The target is a Knr4/Smi1-like domain-containing protein from an unclassified Chryseobacterium.

Target sequence: MKKVIFINKGLNNEDIKAVKCVDDKYMLLSYFVGQFRFLDDIQEVIDDLENVKNGLQTWGDIIYPLGNNWDIGYGNGSLDVENNVAYFLTGNKYNKSFKIPIQEFIDIMKDWKVFMT

Starting nanobody, numbered sequentially along the chain: QVQLQESGGGLVMTGGSLRLSCAVSGRTESIPIMAWFRQAPGKEREFVSGMRLPPRETYSADSVKDRFTISRDKTKNTVYLQMNSLKPEDTAVYYCAALRSDYEDVTFSPSRVDYWGQGTQVTVSS

Modelled complex:
């Protein structure tokens, strides 16, 4: 069962692409994915996750630089990756924390890149 | 803890250009927002330019908007401030700043800064 869907918002004759969660418990996933609006940024997240999955880097190695991969913007939460699991951690009382397998997360990011192409 | 080290300051003539660098190290937490502030003699520290990622957005004070550009090089853990068309009123100590939290509205005031660099002097002569 998909956790997010990608939509086109046709507002004011403009094509605005967005990410919607299918269940409110996955709100942080939709926020994280949808905050990447440039193809090279999306690819960077994919590459970082692949490197962590393949044991080439730890999550700590990736997020120490001027990285953009652990914040779910506007104070909504943060991302932590450990033991090939992605943990979406809430920063407020309105959103839920949850976890998904890293491969599912990578696949979602790849699908988002295709949709944004 | 985060450490910020500025470099690239110096003396430059009016109309000249200068590129400041801010090396970022000691990263135990997320830093979505990086900024430059400056303090001229006898004045309060003021916002110059900032950036956030994600989403990818940049911000500038009106006084420098068309002249200064903030950027980053993730592979070098460095933030830059490219300063063009420099004027004597740009003379100040320039500070690199990091903001850990990302609020709905990005507000650039000195009280919102979590980490400061040591500063680098920029002097623009007539």
């Amino acid at each position: 069962m998909k956790k997010v869907i990608f939509i086109n918002k046709g507002l004011n004759n403009e094509d605005i692409k967005a990410v919607k969660c299918v269940d409110d418990k996955y709100m942080l996933l939709s926020y994280f994915v949808g905050q990447f609006r440039f193809l090279d940024d999306i690819q960077e997240v994919i590459d970082d996750l692949e490197n962590v999955k393949n044991g080439l880097q730890t999550w700590g190695d990736i997020i120490y630089p001027l990285g953009n991969n652990w914040d779910i913007g506007y104070g909504n939460g943060s991302l932590d990756v450990e033991n090939n699991v992605a943990y979406f951690l809430t920063g407020n009382k309105y959103n839920k924390s949850f976890k998904i397998p890293i491969q599912e997360f990578i696949d979602i990011m790849k699908d988002w890149k295709v949709f944004m192409t | 803890q985060v450490q910020l080290q500025e470099s690239g300051g110096g003396l430059v003539m009016t109309g000249g250009s200068l590129r400041l660098s801010c090396a970022v190290s000691g990263r135990t937490e997320s830093i979505p927002i990086m900024a430059w502030f400056r303090q001229a003699p006898g004045k309060e520290r003021e916002f110059v330019s900032g950036m956030r990622l994600p989403p990818r957005e940049t911000y500038s004070a009106d006084s420098v908007k068309d002249r200064f550009t903030i950027s980053r090089d993730k592979t070098k853990n460095t933030v830059y401030l490219q300063m063009n068309s420099l004027k004597p009123e740009d003379t100040a100590v320039y500070y690199c700043a990091a903001l850990r939290s990302d609020y709905e509205d990005v507000t650039f005031s000195p009280s919102r800064v979590d980490y400061w660099g040591q500063g680098t002097q920029v002097t623009v002569s007539s």

Every structure and binding outcome here comes from computation, and none has been measured.

## R100Y

Does R100Y do anything to binding at all? Yes, it is predicted to weaken it. R100, in the binder's CDR3 loop, has no consistent contact with the target, yet with an aromatic ring replacing its charged side chain, the nanobody cannot be placed reliably. The contacts do not explain why.

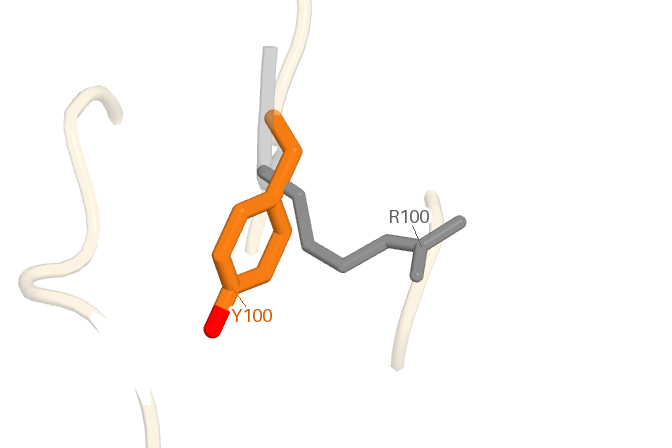
R100Y is overlaid on the earlier pose, old side chain gray and new one orange, with no target residue (blue in the close-ups) near enough to draw. Dashes in these pictures mark polar contacts in a single prediction; only those that persist from model to model count as bonds in the text.

## P32G

Does the P32G variant bind better or worse than the starting design? Worse; predicted binding drops. P32 in CDR1 only grazes the target's D71, and the variant has no clear binding position. Proline restricts the backbone while glycine frees it, so the cost may come from a looser loop.

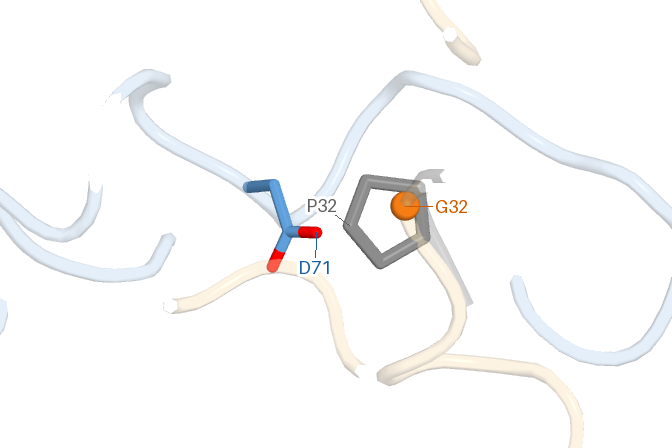
P32G is overlaid on the earlier pose beside target D71.

## P54D

Is P54D worth synthesizing for tighter binding? No, it is expected to bind worse. P54 in CDR2 rests against the target's Q35 and F36. The variant's contacts are uncertain, but a short, charged aspartate is plausibly a poor substitute for a nonpolar ring beside phenylalanine.

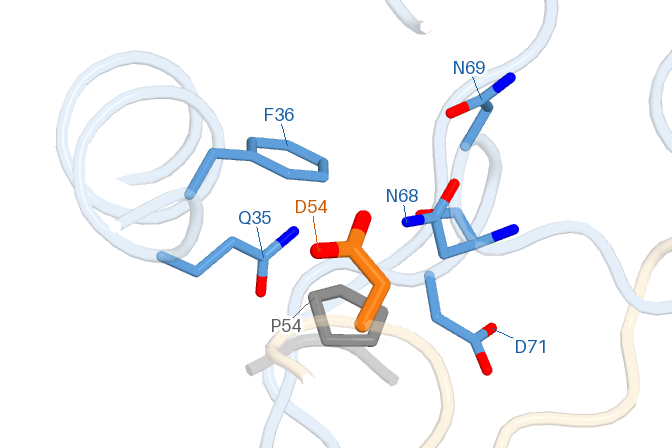
P54D is overlaid on the earlier pose among target Q35, F36, N68, N69 and D71.

## L53D+Y103I

Is L53D+Y103I an improvement or a regression? A predicted regression. L53 in CDR2 lightly touches the target's D41, G67 and N68, while Y103 in CDR3 brushes its Y74. No dependable arrangement emerges for the variant. An acid near D41 could be repelled, though that effect cannot be separated from the loss of the tyrosine.

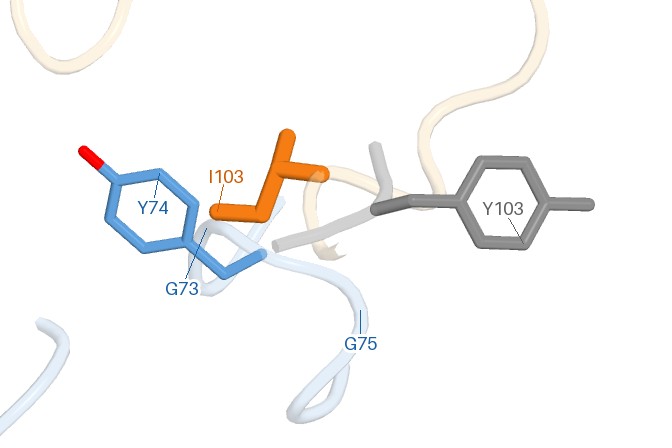
Y103I is overlaid on the earlier pose near target G73, Y74 and G75.

## L53E+P54N

Where does L53E+P54N stand relative to the starting design? Behind it, by prediction. Both CDR2 residues turn polar: L53, at the edge of target D41, G67 and N68, and P54, against target Q35 and F36. Where the new side chains settle is unclear. Together with the previous variants, this suggests that this stretch of the loop prefers nonpolar residues.

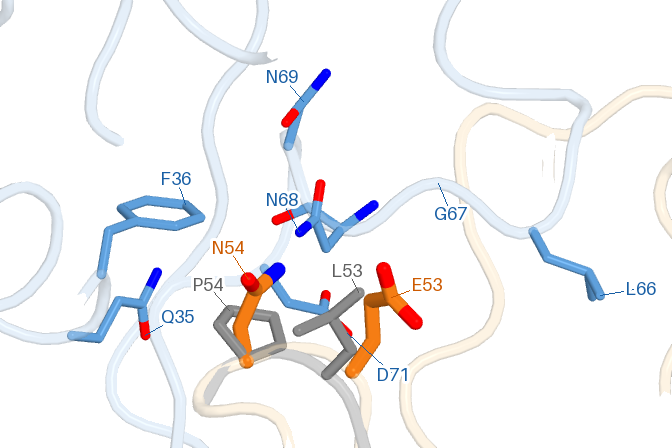
L53E+P54N is overlaid on the earlier pose with target residues including Q35, F36, G67 and N68.

## I31V

Does I31V make any difference to binding? Yes, it strengthens it in the model, and this variant becomes the best design so far. I31 in CDR1 has no lasting target contact, whereas V31 packs against the target's P65 and forms a backbone-to-backbone hydrogen bond with it. The binder's S30 also gains a hydrogen bond to the backbone of target I63. Valine keeps isoleucine's branched shape with one carbon fewer, which may let the loop settle closer.

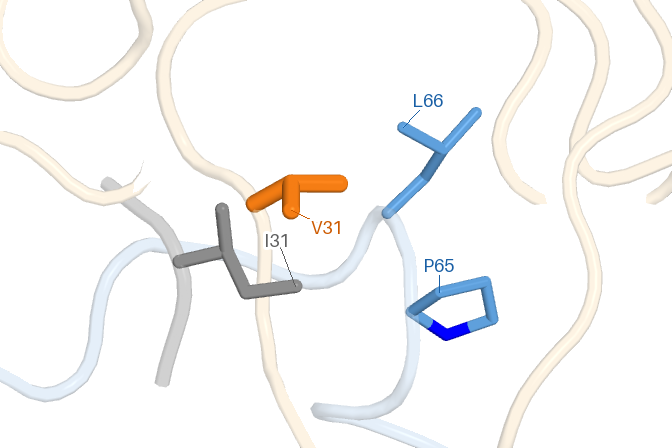
I31V is shown with target P65 and L66.

## M34L+E104Y

If you order M34L+E104Y, should you expect better or worse binding than from the best design so far? Far worse; predicted binding falls sharply. M34 in CDR1 lies against target L66, and E104 in CDR3 against target Y74. The variant cannot be positioned with confidence. Branched leucine may fit less well than flexible methionine, or the new tyrosine may crowd Y74, but neither is tested alone.

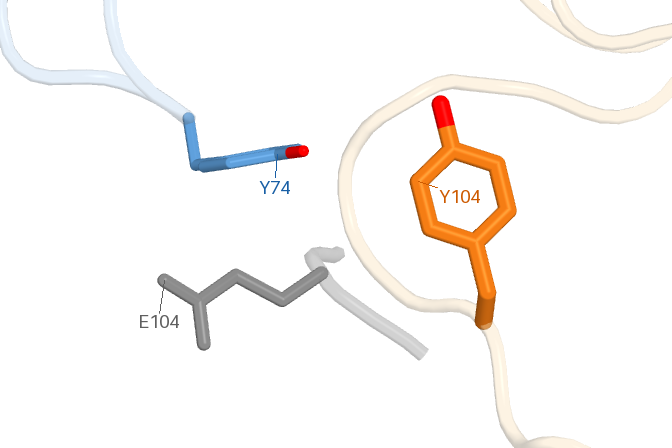
E104Y is overlaid on the earlier pose beside target Y74.

## T28S+P54M

Is T28S+P54M worth making if the goal is tighter binding? Likely yes: computed binding improves, and both substitutions carry forward. Position 28 in CDR1 only skims target Y64 either way. In CDR2, P54 touches target Q35, F36, N68 and N69, while M54 reaches F36, D41, E44 and W70. A long, flexible, nonpolar side chain may suit these aromatic neighbors, although T28S could contribute.

Elsewhere, binder S30 and V31 gain hydrogen bonds to the target backbone at N69 and G67, respectively, and binder P32 meets target N68. In exchange, the binder's R56 loses target F38 and D40, and its R72 loses a hydrogen bond to target L66.

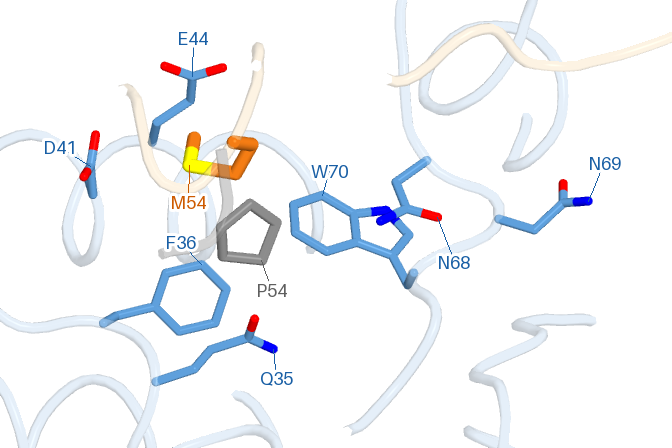
P54M is shown with target Q35, F36, D41, E44, N68, N69 and W70.

## R56K+D102N

Is R56K+D102N a step forward or back from the best design so far? A large predicted step forward, and both substitutions stay. K56 in CDR2 keeps arginine's salt bridges to target D41 and E44 and adds a backbone hydrogen bond to D41. In CDR3, D102 only grazes target N68, D71 and Y74, whereas N102 hydrogen-bonds to N68 and D71 and packs against Y74.

Turning an acid into an amide plausibly replaces repulsion from D71 with a hydrogen-bond donor, though the credit belongs to the pair. Binder R27 also gains a hydrogen bond to the backbone of target G60, while the recently acquired contacts with target N69, G67 and W70 disappear.

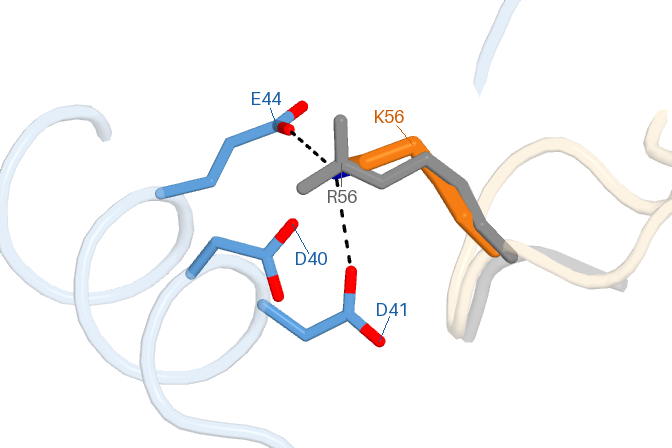
R56K is shown with target D40, D41 and E44.

## V31F+P55T

Where does V31F+P55T stand against the best design so far? Far behind in predicted binding. F31 retains the backbone hydrogen bond to target P65 and packs against it. In CDR2, however, P55 sits against target Q35 and F36, while T55 merely brushes D41.

The binder's R27 loses target G60 and Y64, its M54 shifts from D41 toward N69 and D71, and its P32 gains W70. Both loops seem to readjust, whether from the bulky phenylalanine, the missing proline or both.

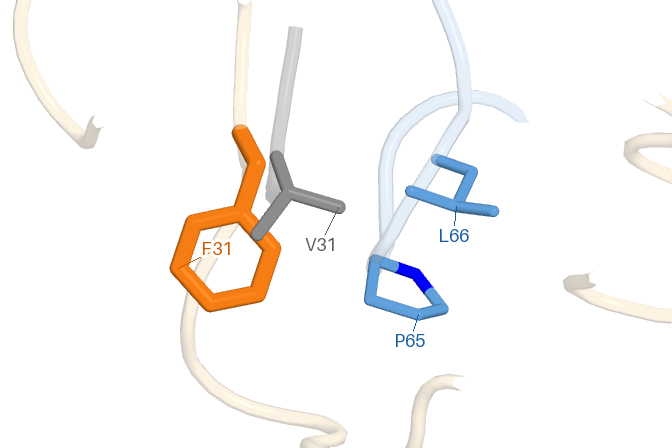
V31F is shown with target P65 and L66.

## E29D+R52Y

Does E29D+R52Y affect binding at all? Yes, it is predicted to weaken it greatly. E29 in CDR1 lies at the fringe of target Y64 and P65, and R52 in CDR2 leans on target Y74. The variant yields no trustworthy pose. Arginine's flat, positive tip often pairs well with an aromatic ring, so its loss may matter, but the shorter acid could too.

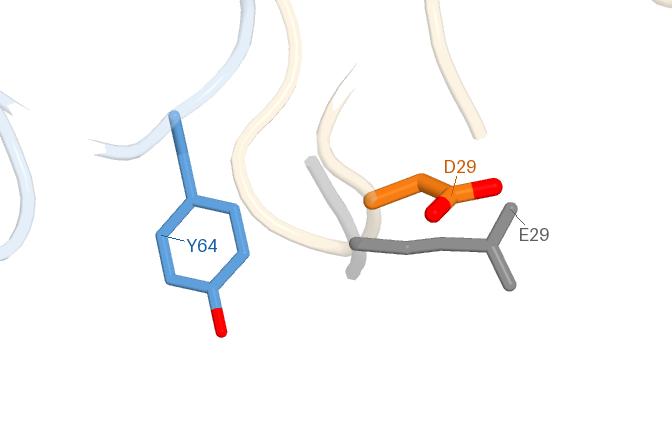
E29D is overlaid on the earlier pose beside target Y64.

## G26R

Would G26R bind better or worse than the best design so far? Worse; modelled binding drops. This CDR1 position hardly touches target P65 with either residue. Its neighbor R27, however, loses its hydrogen bond to target G60 and its packing against Y64, and binder N102 loses its hydrogen bond to target D71. Glycine may permit a backbone shape that holds R27 in place.

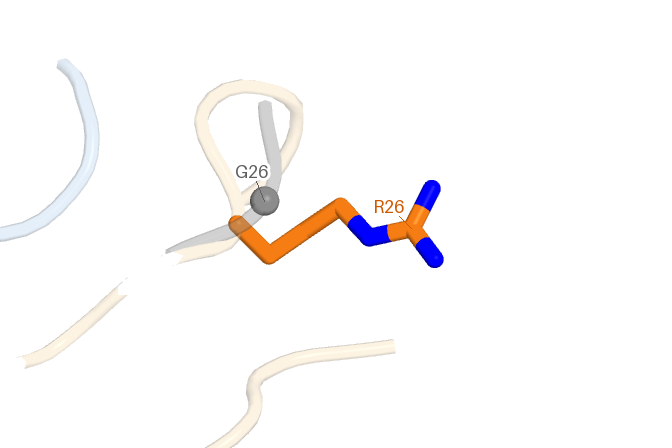
G26R is shown with no target residue near enough to draw.

## R100L+S101K

Is R100L+S101K worth synthesizing for a tighter binder? Likely yes: it is predicted to bind better, and both substitutions are kept. Neither CDR3 position contacts the target consistently, before or after, but nearby N102 gains packing against target D71. The effect may be indirect, through loop shape. Since R100Y fares worse in the starting design, simply removing the arginine is an unlikely explanation.

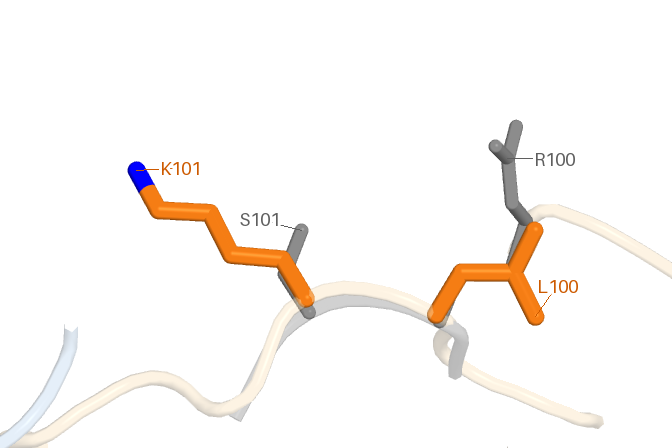
R100L+S101K is shown with no target residue near enough to draw.

## R52Y+P55S

Is R52Y+P55S an improvement or a regression? A large regression, by prediction. It replaces the CDR2 residues that meet target Y74 (R52) and target Q35 and F36 (P55), and leaves the binding position unresolved. Each position has now changed in another poorly performing pair, which suggests that the arginine and proline matter without isolating either.

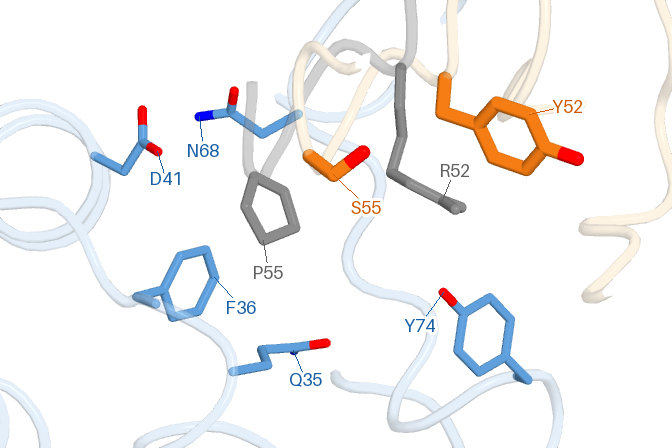
R52Y+P55S is overlaid on the earlier pose with target Q35, F36, D41, N68 and Y74.

## M54K+N102D

How does M54K+N102D compare with the best design so far? It falls far behind in the predictions. K54 forms salt bridges with target E44 and D48, but gives up methionine's packing against F36 and D41 and the backbone hydrogen bond to N68. D102 keeps target Y74 but loses D71, and binder R52 also leaves Y74. The new salt bridges apparently cannot offset the lost packing, the return of an acid near D71, or both.

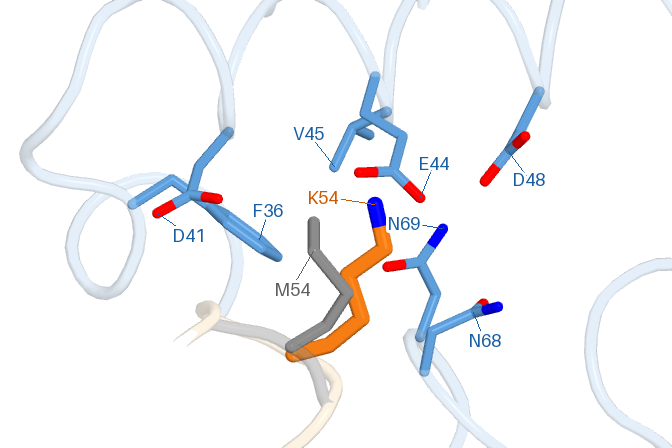
M54K is shown with target residues including F36, D41, E44, D48 and N68.

## K56E+Y103W

Does K56E+Y103W change binding? Yes, it is expected to weaken it substantially. E56 keeps the backbone hydrogen bond to target D41 but puts a negative charge beside that acid. Position 103 only skims target Y74 as either tyrosine or tryptophan, and framework N77 gains packing against target L66. Charge repulsion is the likeliest cause, though the tryptophan is not ruled out.

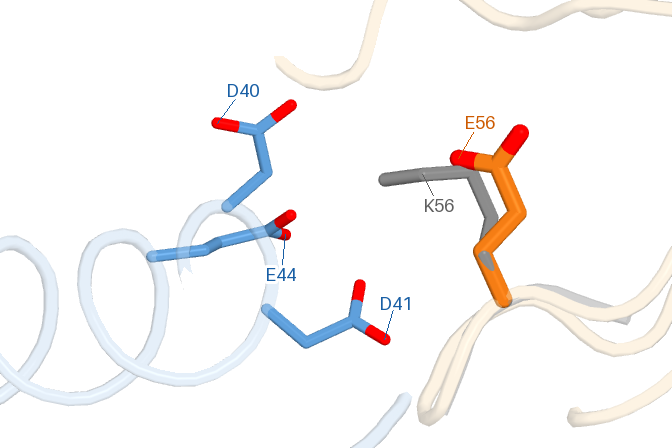
K56E is shown with target D40, D41 and E44.

## K56G+D105E

Should you expect K56G+D105E to bind better or worse than the best design so far? Much worse; computed binding drops steeply. G56 loses the hydrogen bond to target D41 and scarcely touches it, while position 105 in CDR3 has no regular target contact either way. Binder P55 loses target Q35, and binder R27 loses its salt bridge to target D61 and its packing against Y64. Glycine may loosen CDR2 as well as remove a useful charge, although D105E could share the blame.

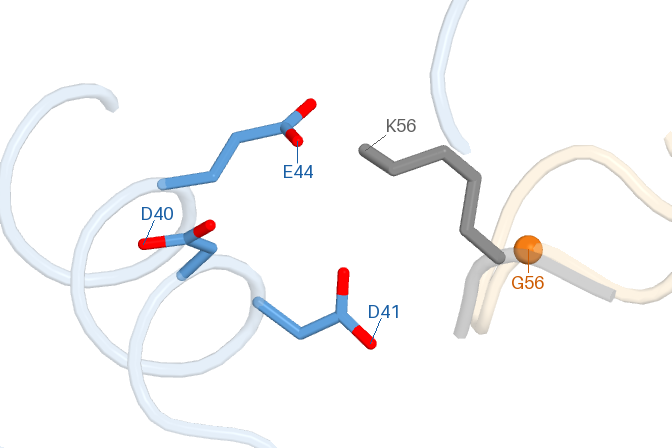
K56G is shown with target D40, D41 and E44.

## What this target wants

The best design overall carries T28S+I31V+P54M+R56K+R100L+S101K+D102N. It is predicted to bind far better than the start, with a confidently modelled interface.

Final sequence: QVQLQESGGGLVMTGGSLRLSCAVSGRSESVPIMAWFRQAPGKEREFVSGMRLMPKETYSADSVKDRFTISRDKTKNTVYLQMNSLKPEDTAVYYCAALLKNYEDVTFSPSRVDYWGQGTQVTVSS

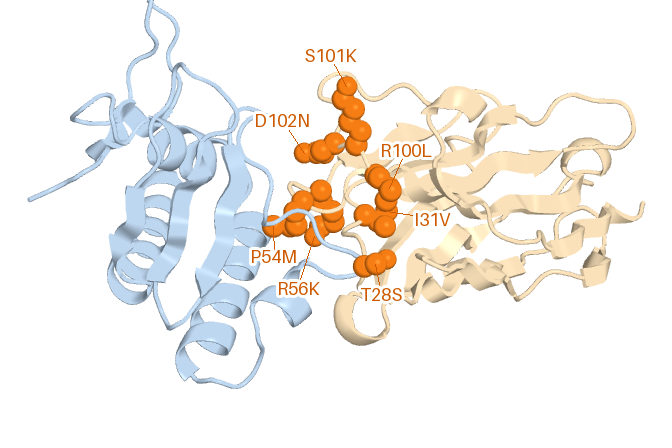
The whole final complex is shown with the target pale blue, the binder pale orange and the side chains that differ from the start as orange spheres.

The predictions favor a CDR1 that fits closely along the target's Y64, P65 and L66. That means a compact valine at 31, a hydrogen-bonding serine at 30, methionine at 34 and an arginine at 27 that reaches target D61. G26 and P32 probably maintain the loop's shape.

In CDR2, they favor nonpolar L53, M54 and P55, with the latter two against target F36, and R52 against target Y74. The target's acidic D41, E44 and D48 are met by the binder's K56 and framework R72 and K74, though these framework residues are never varied. In CDR3, the preference is for a neutral amide at 102 facing target D71, with L100 and K101 perhaps helping indirectly.

The predictions discourage acids at binder positions 53, 54, 56 and 102, polar replacements at 54, and loss of the prolines at 32 and 55. Much of this evidence comes from paired substitutions, so it supports the overall pattern more firmly than any single choice.